A site built from exposed β-strands and loops poses a double chemical problem: a partner must satisfy backbone hydrogen bonds while fitting side chains against a mixture of aromatic, polar and charged groups. Here the site belonged to a transporter from Bacillota, possibly a single domain of it, and the partner was a 94-residue minibinder.

Target sequence: MGFIPQQGPTSPPPSYVPQMSPYAVDLGTISGCLDQYTFIWLNNGDSFWFYLTFVGRTSILGYRFFGGRWNPYTVNLREIISFSCY

Starting binder: MSEKEVIEFMDRVVKEAEELYRKNKGSPNYLALILYLMDKYAPKDIIEVLIEPIRYEDGYIYYTLRVVYNDNGEEKEVYRRYKMKLLSEDDLNQ

The binder's first strand made backbone hydrogen bonds with target T58, S59 and T74. Its second helix lay against target F54, L61 and the G56–R57 loop, and its tail met the target's N-terminus. Nothing was measured in a laboratory: all structures were predicted, and each effect was judged by a model's score for the interface. Every change was made to the binder, on the best design so far, called the working design.

## Design 1: positions 31 and 87

L31K/L87A was far inferior by the score. Binder L31 had packed against target L61, and the L87 backbone had hydrogen-bonded to target I4. No reliable complex emerged. Alanine can keep a backbone bond, so putting a charge on a nonpolar contact was the likelier cost, though the changes were not separated.

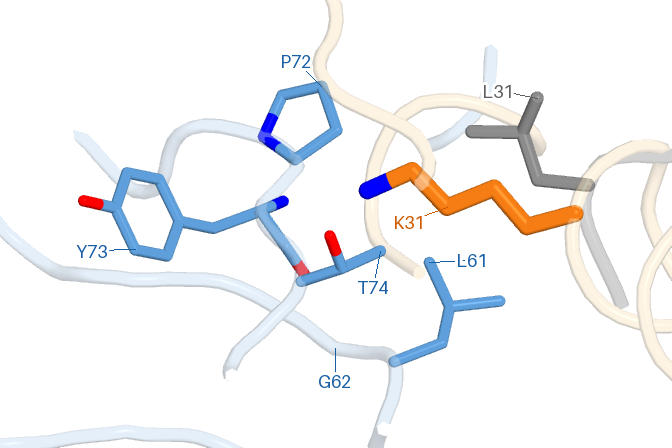
L31K is overlaid on the earlier pose near target L61 and P72, with the old side chain gray, the new one orange and target residues blue. The close-ups each come from a single predicted structure, whose polar contacts are dashed; the description keeps to bonds found in a majority of the models.

## Design 2: positions 48, 50 and 89

Predicted binding was greatly reduced by E48Y/L50F/E89A. Binder E48 had hydrogen-bonded to target N76 and formed a salt bridge with R78, L50 had rested on target T74, V75 and N76, and E89 had bonded to target G2 through its backbone. The model could not place the variant confidently, perhaps because two aromatic rings crowded the binder's strand.

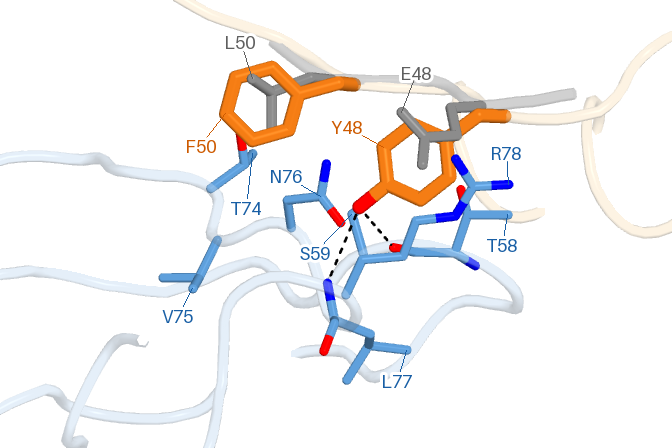
E48Y/L50F is shown near target T74, V75, N76 and R78.

## Design 3: positions 49, 50 and 86

V49E/L50I/L86V was predicted to destabilize the complex severely, leaving its geometry uncertain. Binder V49 had made backbone bonds to target T58 and S59, while L86 only grazed the target's N-terminus. Glutamate favors strands less than valine does, and isoleucine branches closer to the backbone than leucine; either could have disturbed the fit.

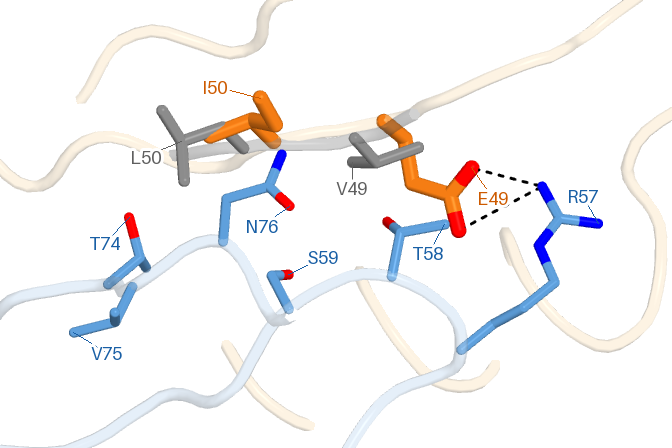
V49E/L50I appears with target T58, S59 and T74 to N76.

## Design 4: positions 35, 47 and 56

With L35V/I47K/Y56F, predicted binding fell sharply. Binder L35 had packed on target F54, Y56 had lain against target Q6 and P72, and I47 had been marginal. The changes shortened a nonpolar contact, added a charge and removed a hydroxyl, but without a dependable model their effects could not be told apart.

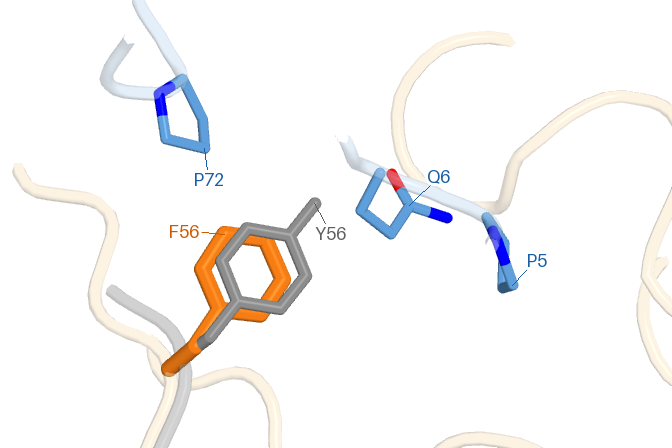
Y56F is shown beside target P5, Q6 and P72.

## Design 5: positions 48, 56 and 61

E48Y/Y56W/I61F proved much inferior by the score and gave no trustworthy arrangement. Tyrosine again removed the charge facing target R78, tryptophan enlarged the ring beside target P72, and binder I61 had made no lasting target contact. Added bulk may have strained either the interface or the binder's fold.

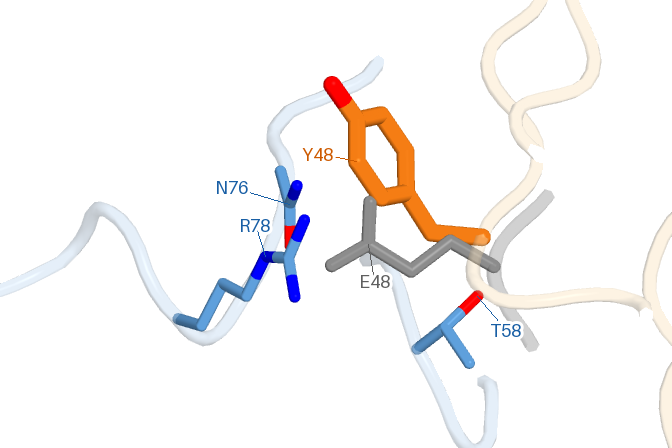
E48Y appears with target T58, N76 and R78.

## Design 6: positions 86, 89 and 92

A large destabilization was predicted for L86E/E89D/L92K. Binder L92 had packed on target I4, L86 had brushed F3 to P5, and E89 had bonded to the G2 backbone. No clear binding mode remained. Two leucines had become charged residues, plausibly a poor match for this nonpolar stretch of target.

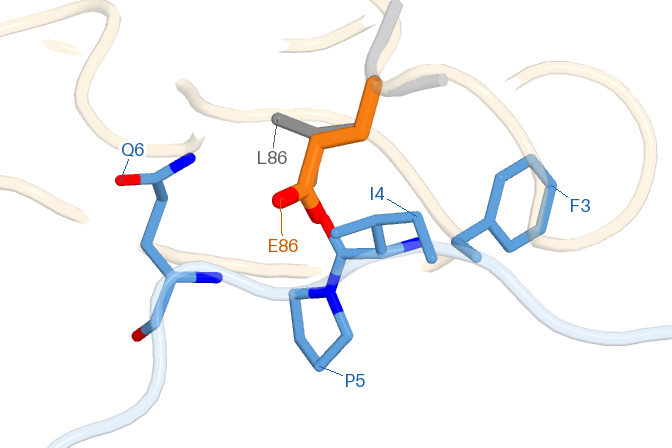
L86E is overlaid on the earlier pose beside target F3 to Q6.

## Design 7: positions 39, 48 and 89

D39L/E48D/E89M strongly reduced predicted binding, and the complex could not be modelled with confidence. Binder D39 had packed on target G56 and R57 and hydrogen-bonded to the R57 backbone, a bond that a leucine side chain cannot make. Aspartate at 48 kept the charge near target R78, which did not rescue this combination.

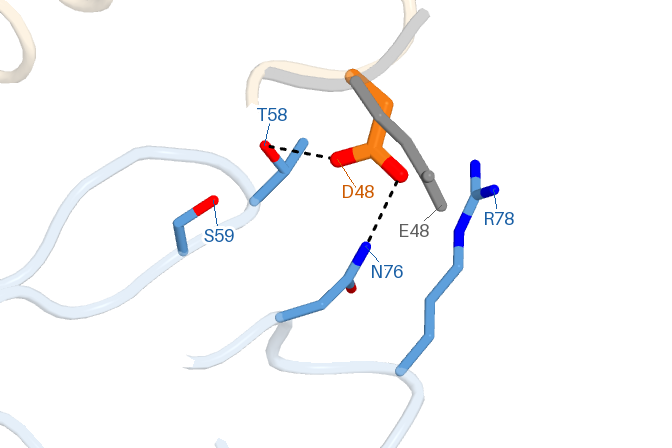
E48D is shown near target N76 and R78.

## Design 8: positions 48 and 90

E48V/D90E was far superior by the score and became the working design. Binder V48 packed on target N76 and R78 in place of glutamate's polar bonds, and binder E75 took over the salt bridge to R78. Binder I54 lost its contact with target Y73. Since position 90 had no steady target contact before or after, valine was the likelier contributor: compact and β-branched, it may have steadied the strand as tyrosine and aspartate would not.

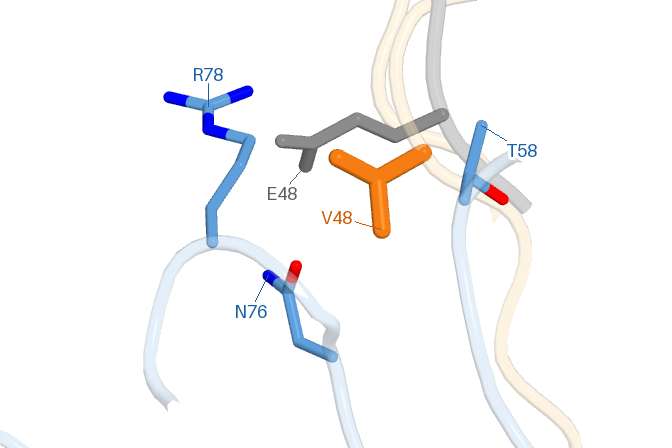
E48V appears with target T58, N76 and R78.

## Design 9: positions 38, 56 and 92

Predicted binding was reduced by M38L/Y56I/L92I. Binder I56 packed on target P5, where tyrosine had lightly touched P72, and I92 pressed more closely on target I4. However, position 38 lost its faint contact with target R57, and binder V48 no longer packed on N76. The gains at the periphery apparently did not offset the losses.

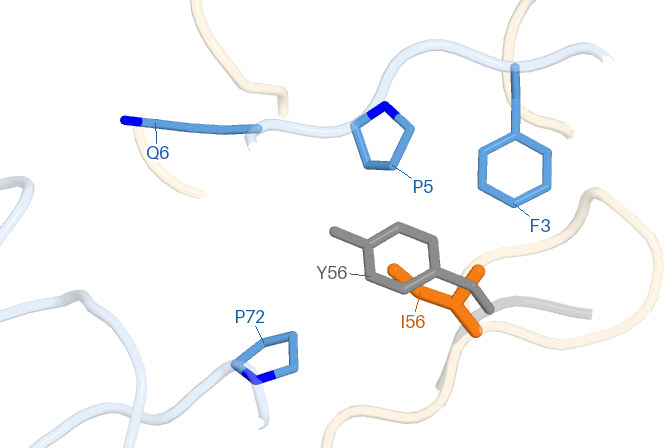
Y56I is shown among target F3, P5, Q6 and P72.

## Design 10: positions 35, 47 and 86

L35Q/I47V/L86F scored as far inferior and yielded no credible complex. In the working design, binder L35 packed on target F54 and L86 on target F3, while I47 skimmed T58 and R78. A polar amide may have been a poor substitute for leucine against the F54 ring, although the other changes clouded the attribution.

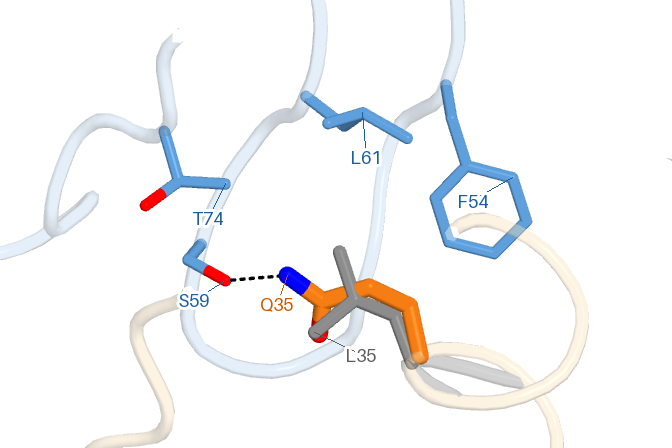
L35Q appears near target F54, S59, L61 and T74.

## Design 11: positions 35, 86 and 91

The model predicted that L35R/L86F/D91A would greatly destabilize the complex, and it settled on no firm placement. Arginine brought a long, charged side chain to the contact with target F54, and phenylalanine again replaced the leucine on target F3. Binder D91 had made no stable target contact, so suspicion fell mainly on the lost leucines.

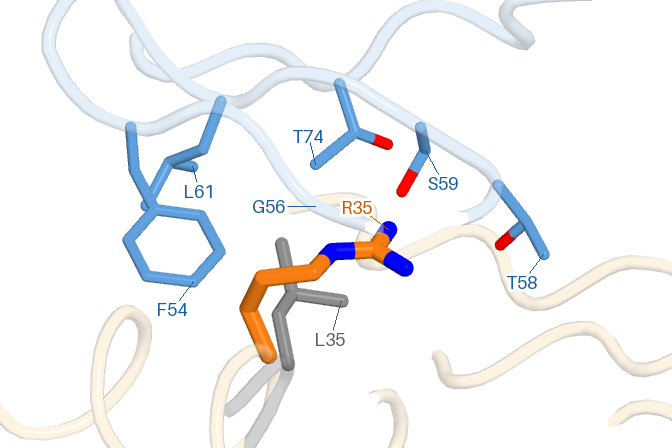
L35R is overlaid on the earlier pose near target F54, S59 and L61.

## Design 12: positions 35, 52 and 86

For L35F/E52K/L86T, predicted binding was much reduced, again without a reliable structure. Position 35 stayed nonpolar beside target F54 but grew, threonine offered target F3 less hydrocarbon, and the charge was reversed at binder 52, which had grazed target Y73. Any of these could have contributed.

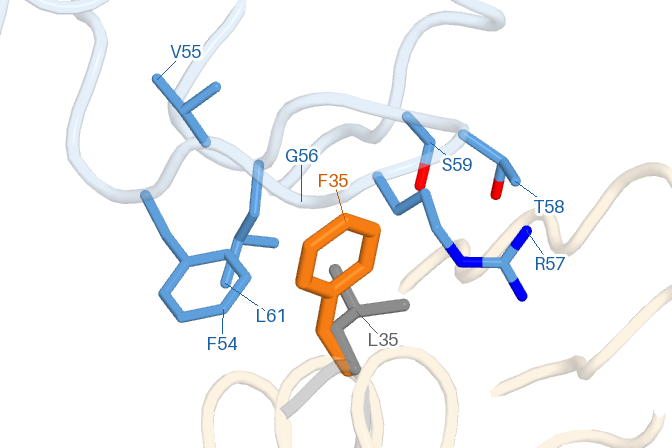
L35F is overlaid on the earlier pose near target F54, S59 and L61.

## Design 13: positions 29, 78 and 88

N29E/V78A/S88T improved predicted binding and was carried forward. Binder N29 had only brushed target Q6 and L61; the longer glutamate packed on both and hydrogen-bonded to target T53. Binder T88, one methyl group larger than serine, turned glancing contacts with target G2 and F3 into packing. Binder 78 remained out of steady contact, so the gain probably came from one or both edges of the interface.

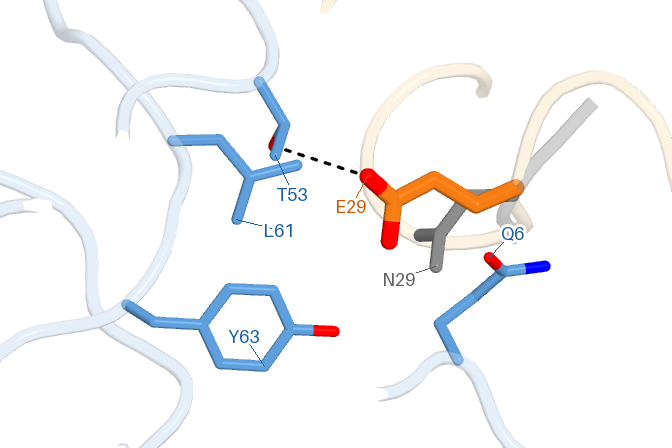
N29E is shown with target Q6, T53, L61 and Y63.

## Design 14: positions 3 and 68

E3K/V68E left predicted binding essentially unchanged and was not adopted. Neither binder position held a steady target contact before or after. Elsewhere, binder Y56 gained packing on target Q6 and the bridge from binder E75 to target R78 disappeared, suggesting that this ion pair was not indispensable.

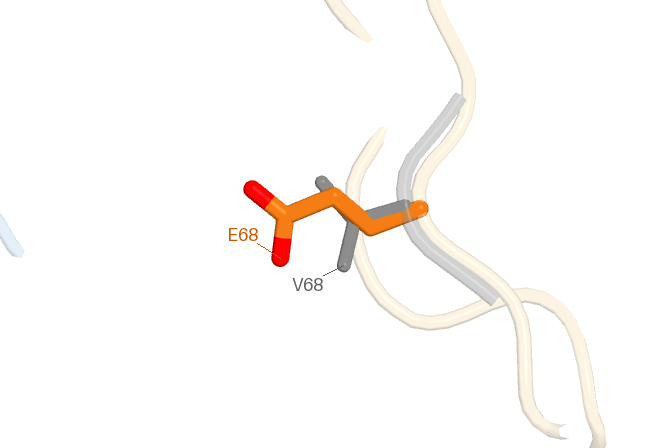
V68E is shown with no target residue near enough to draw.

## Design 15: positions 47, 50 and 86

I47K/L50F/L86V was markedly inferior by the score. Where binder L50 had packed on target T74, V75 and N76, phenylalanine merely skimmed S59, T74 and N76. Binder V86 kept target P5 but lost F3, L92 came away from target I4, and position 47 stayed marginal. The rigid ring seemed to fit the target's strand less well than leucine, while the tail also loosened.

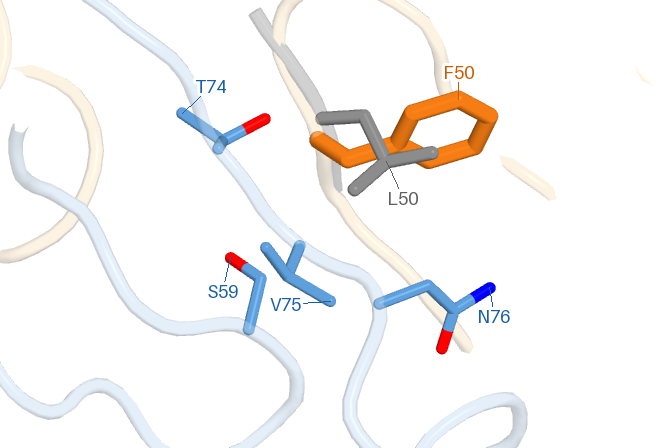
L50F appears beside target S59, T74, V75 and N76.

## Design 16: positions 35 and 51

L35F/I51L was predicted to destabilize the complex substantially. Binder L51 kept both the backbone bond and the packing to target T74. F35 reached beyond target F54 to S59, L61 and T74, and binder Y56 gained Q6, but binder Y36 left F54 and E29 lost its bond to T53. The larger ring may have wedged the helix away, gaining contacts at its neighbors' expense.

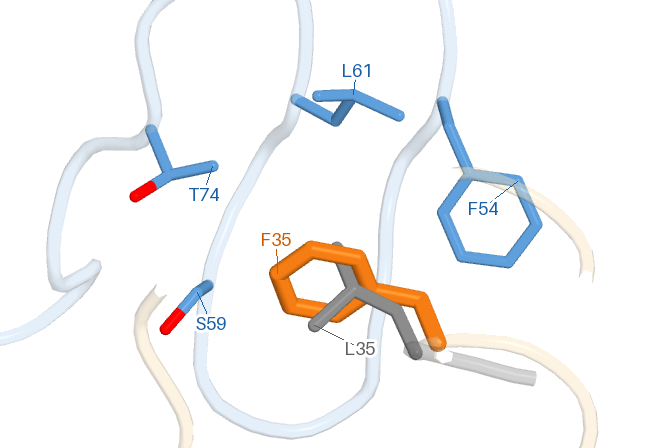
L35F is shown among target F54, S59, L61 and T74.

## Design 17: positions 31, 86 and 87

Predicted binding dropped steeply with L31R/L86F/L87D. Binder R31 still packed on target L61, added P72 and hydrogen-bonded to the G62 backbone, but the binder shifted as a whole. F86 lost target F3, D87 lost the backbone bond to I4, and E29 lost T53. Binder L50 and I51 also gave up packing on target V75 and T74, respectively. Arginine's new bond apparently could not repay such widespread loosening.

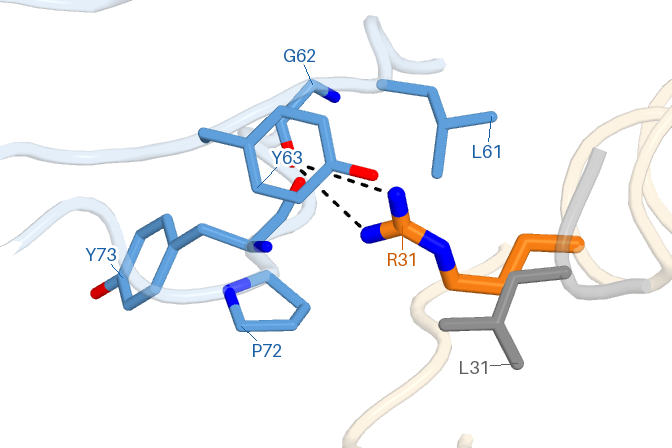
L31R appears with target L61, G62, Y63, P72 and Y73.

## Design 18: positions 29, 49 and 88

E29K/V49P/T88D was inferior by the score. Binder K29 only grazed target Q6, giving up L61 and the bond to T53. Proline, which lacks a backbone NH, kept the bond to target S59 but lost that to T58, which binder I47 picked up. D88 still packed on target G2 and F3, and Y56 gained Q6, whereas V48 lost R78 and L86 lost F3. The changes at 29 and 49 offered the readiest explanation.

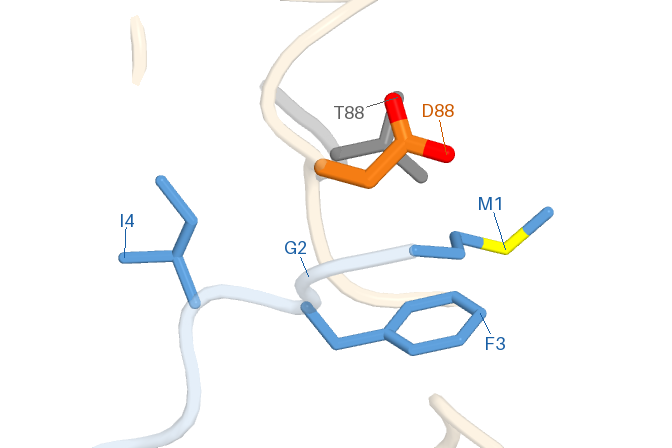
T88D is shown beside target M1, G2, F3 and I4.

## Design 19: positions 38, 83 and 89

M38A/K83V/E89L was predicted to stabilize the complex and became the working design. Binder 38 and 83 had no steady target contact in either form. E89 had bonded to the backbone of target G2 and packed on I4, whereas leucine only brushed I4. Binder E29 also lost packing on target Q6, and L86 on F3. The contacts did not explain the improvement.

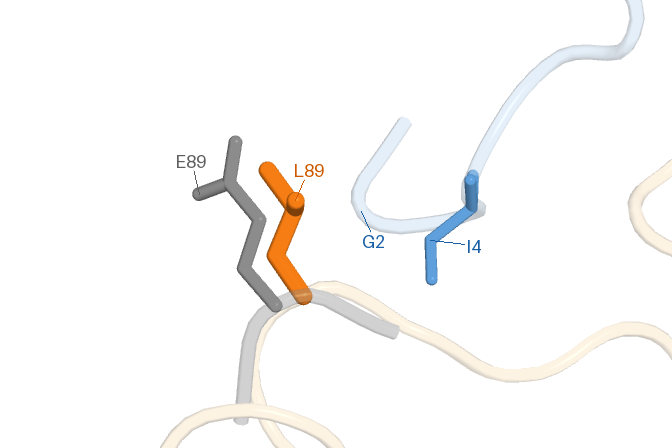
E89L appears with target G2 and I4.

## What the predictions favored

Design 19 was the best overall, far superior to the start by the score and with a confidently predicted interface. It combined E48V/D90E, N29E/V78A/S88T and M38A/K83V/E89L.

Final binder: MSEKEVIEFMDRVVKEAEELYRKNKGSPEYLALILYLADKYAPKDIIVVLIEPIRYEDGYIYYTLRVVYNDNGEEKEAYRRYVMKLLTLEDLNQ

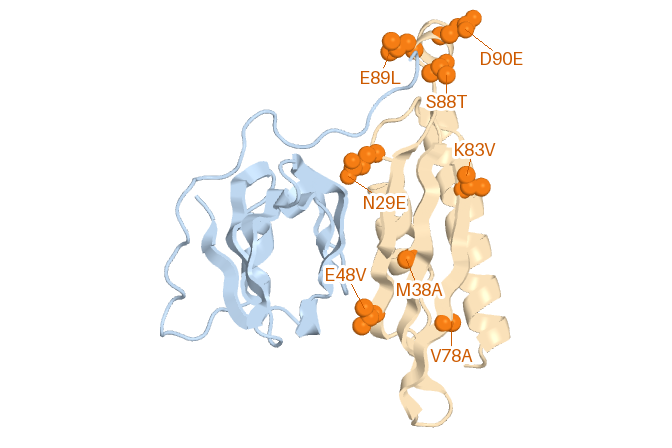
The final complex is shown with the target pale blue, the binder pale orange and side chains that differ from the start as orange spheres.

The predictions favored a binder strand with backbone bonds from V49 to target T58 and S59, and from I51 to T74. Its side chains were aliphatic: compact valine at 48 against target N76 and R78, and leucine at 50 across T74 to N76. Further along, binder I54 covered target P72 and Y73, and aromatic Y56 met Q6 and P72.

On the helix, the favored arrangement set binder L31 against target L61, grouped A32, L35 and Y36 around F54, and kept D39 as a hydrogen-bond partner for the R57 backbone. At the edges, binder E75 paired with target R78 and L92 packed on I4. Glutamate at 29 and threonine at 88 accompanied a gain, though neither was among the final design's principal contacts.

The predictions disfavored designs with a positive charge at binder 31, an aromatic ring at 48 or 50, proline or glutamate at 49, or any tested replacement for L35 or L86. Because changes always came in groups, these preferences remained inferences, but together they pointed to intact strand pairing and closely fitting nonpolar side chains over added bulk.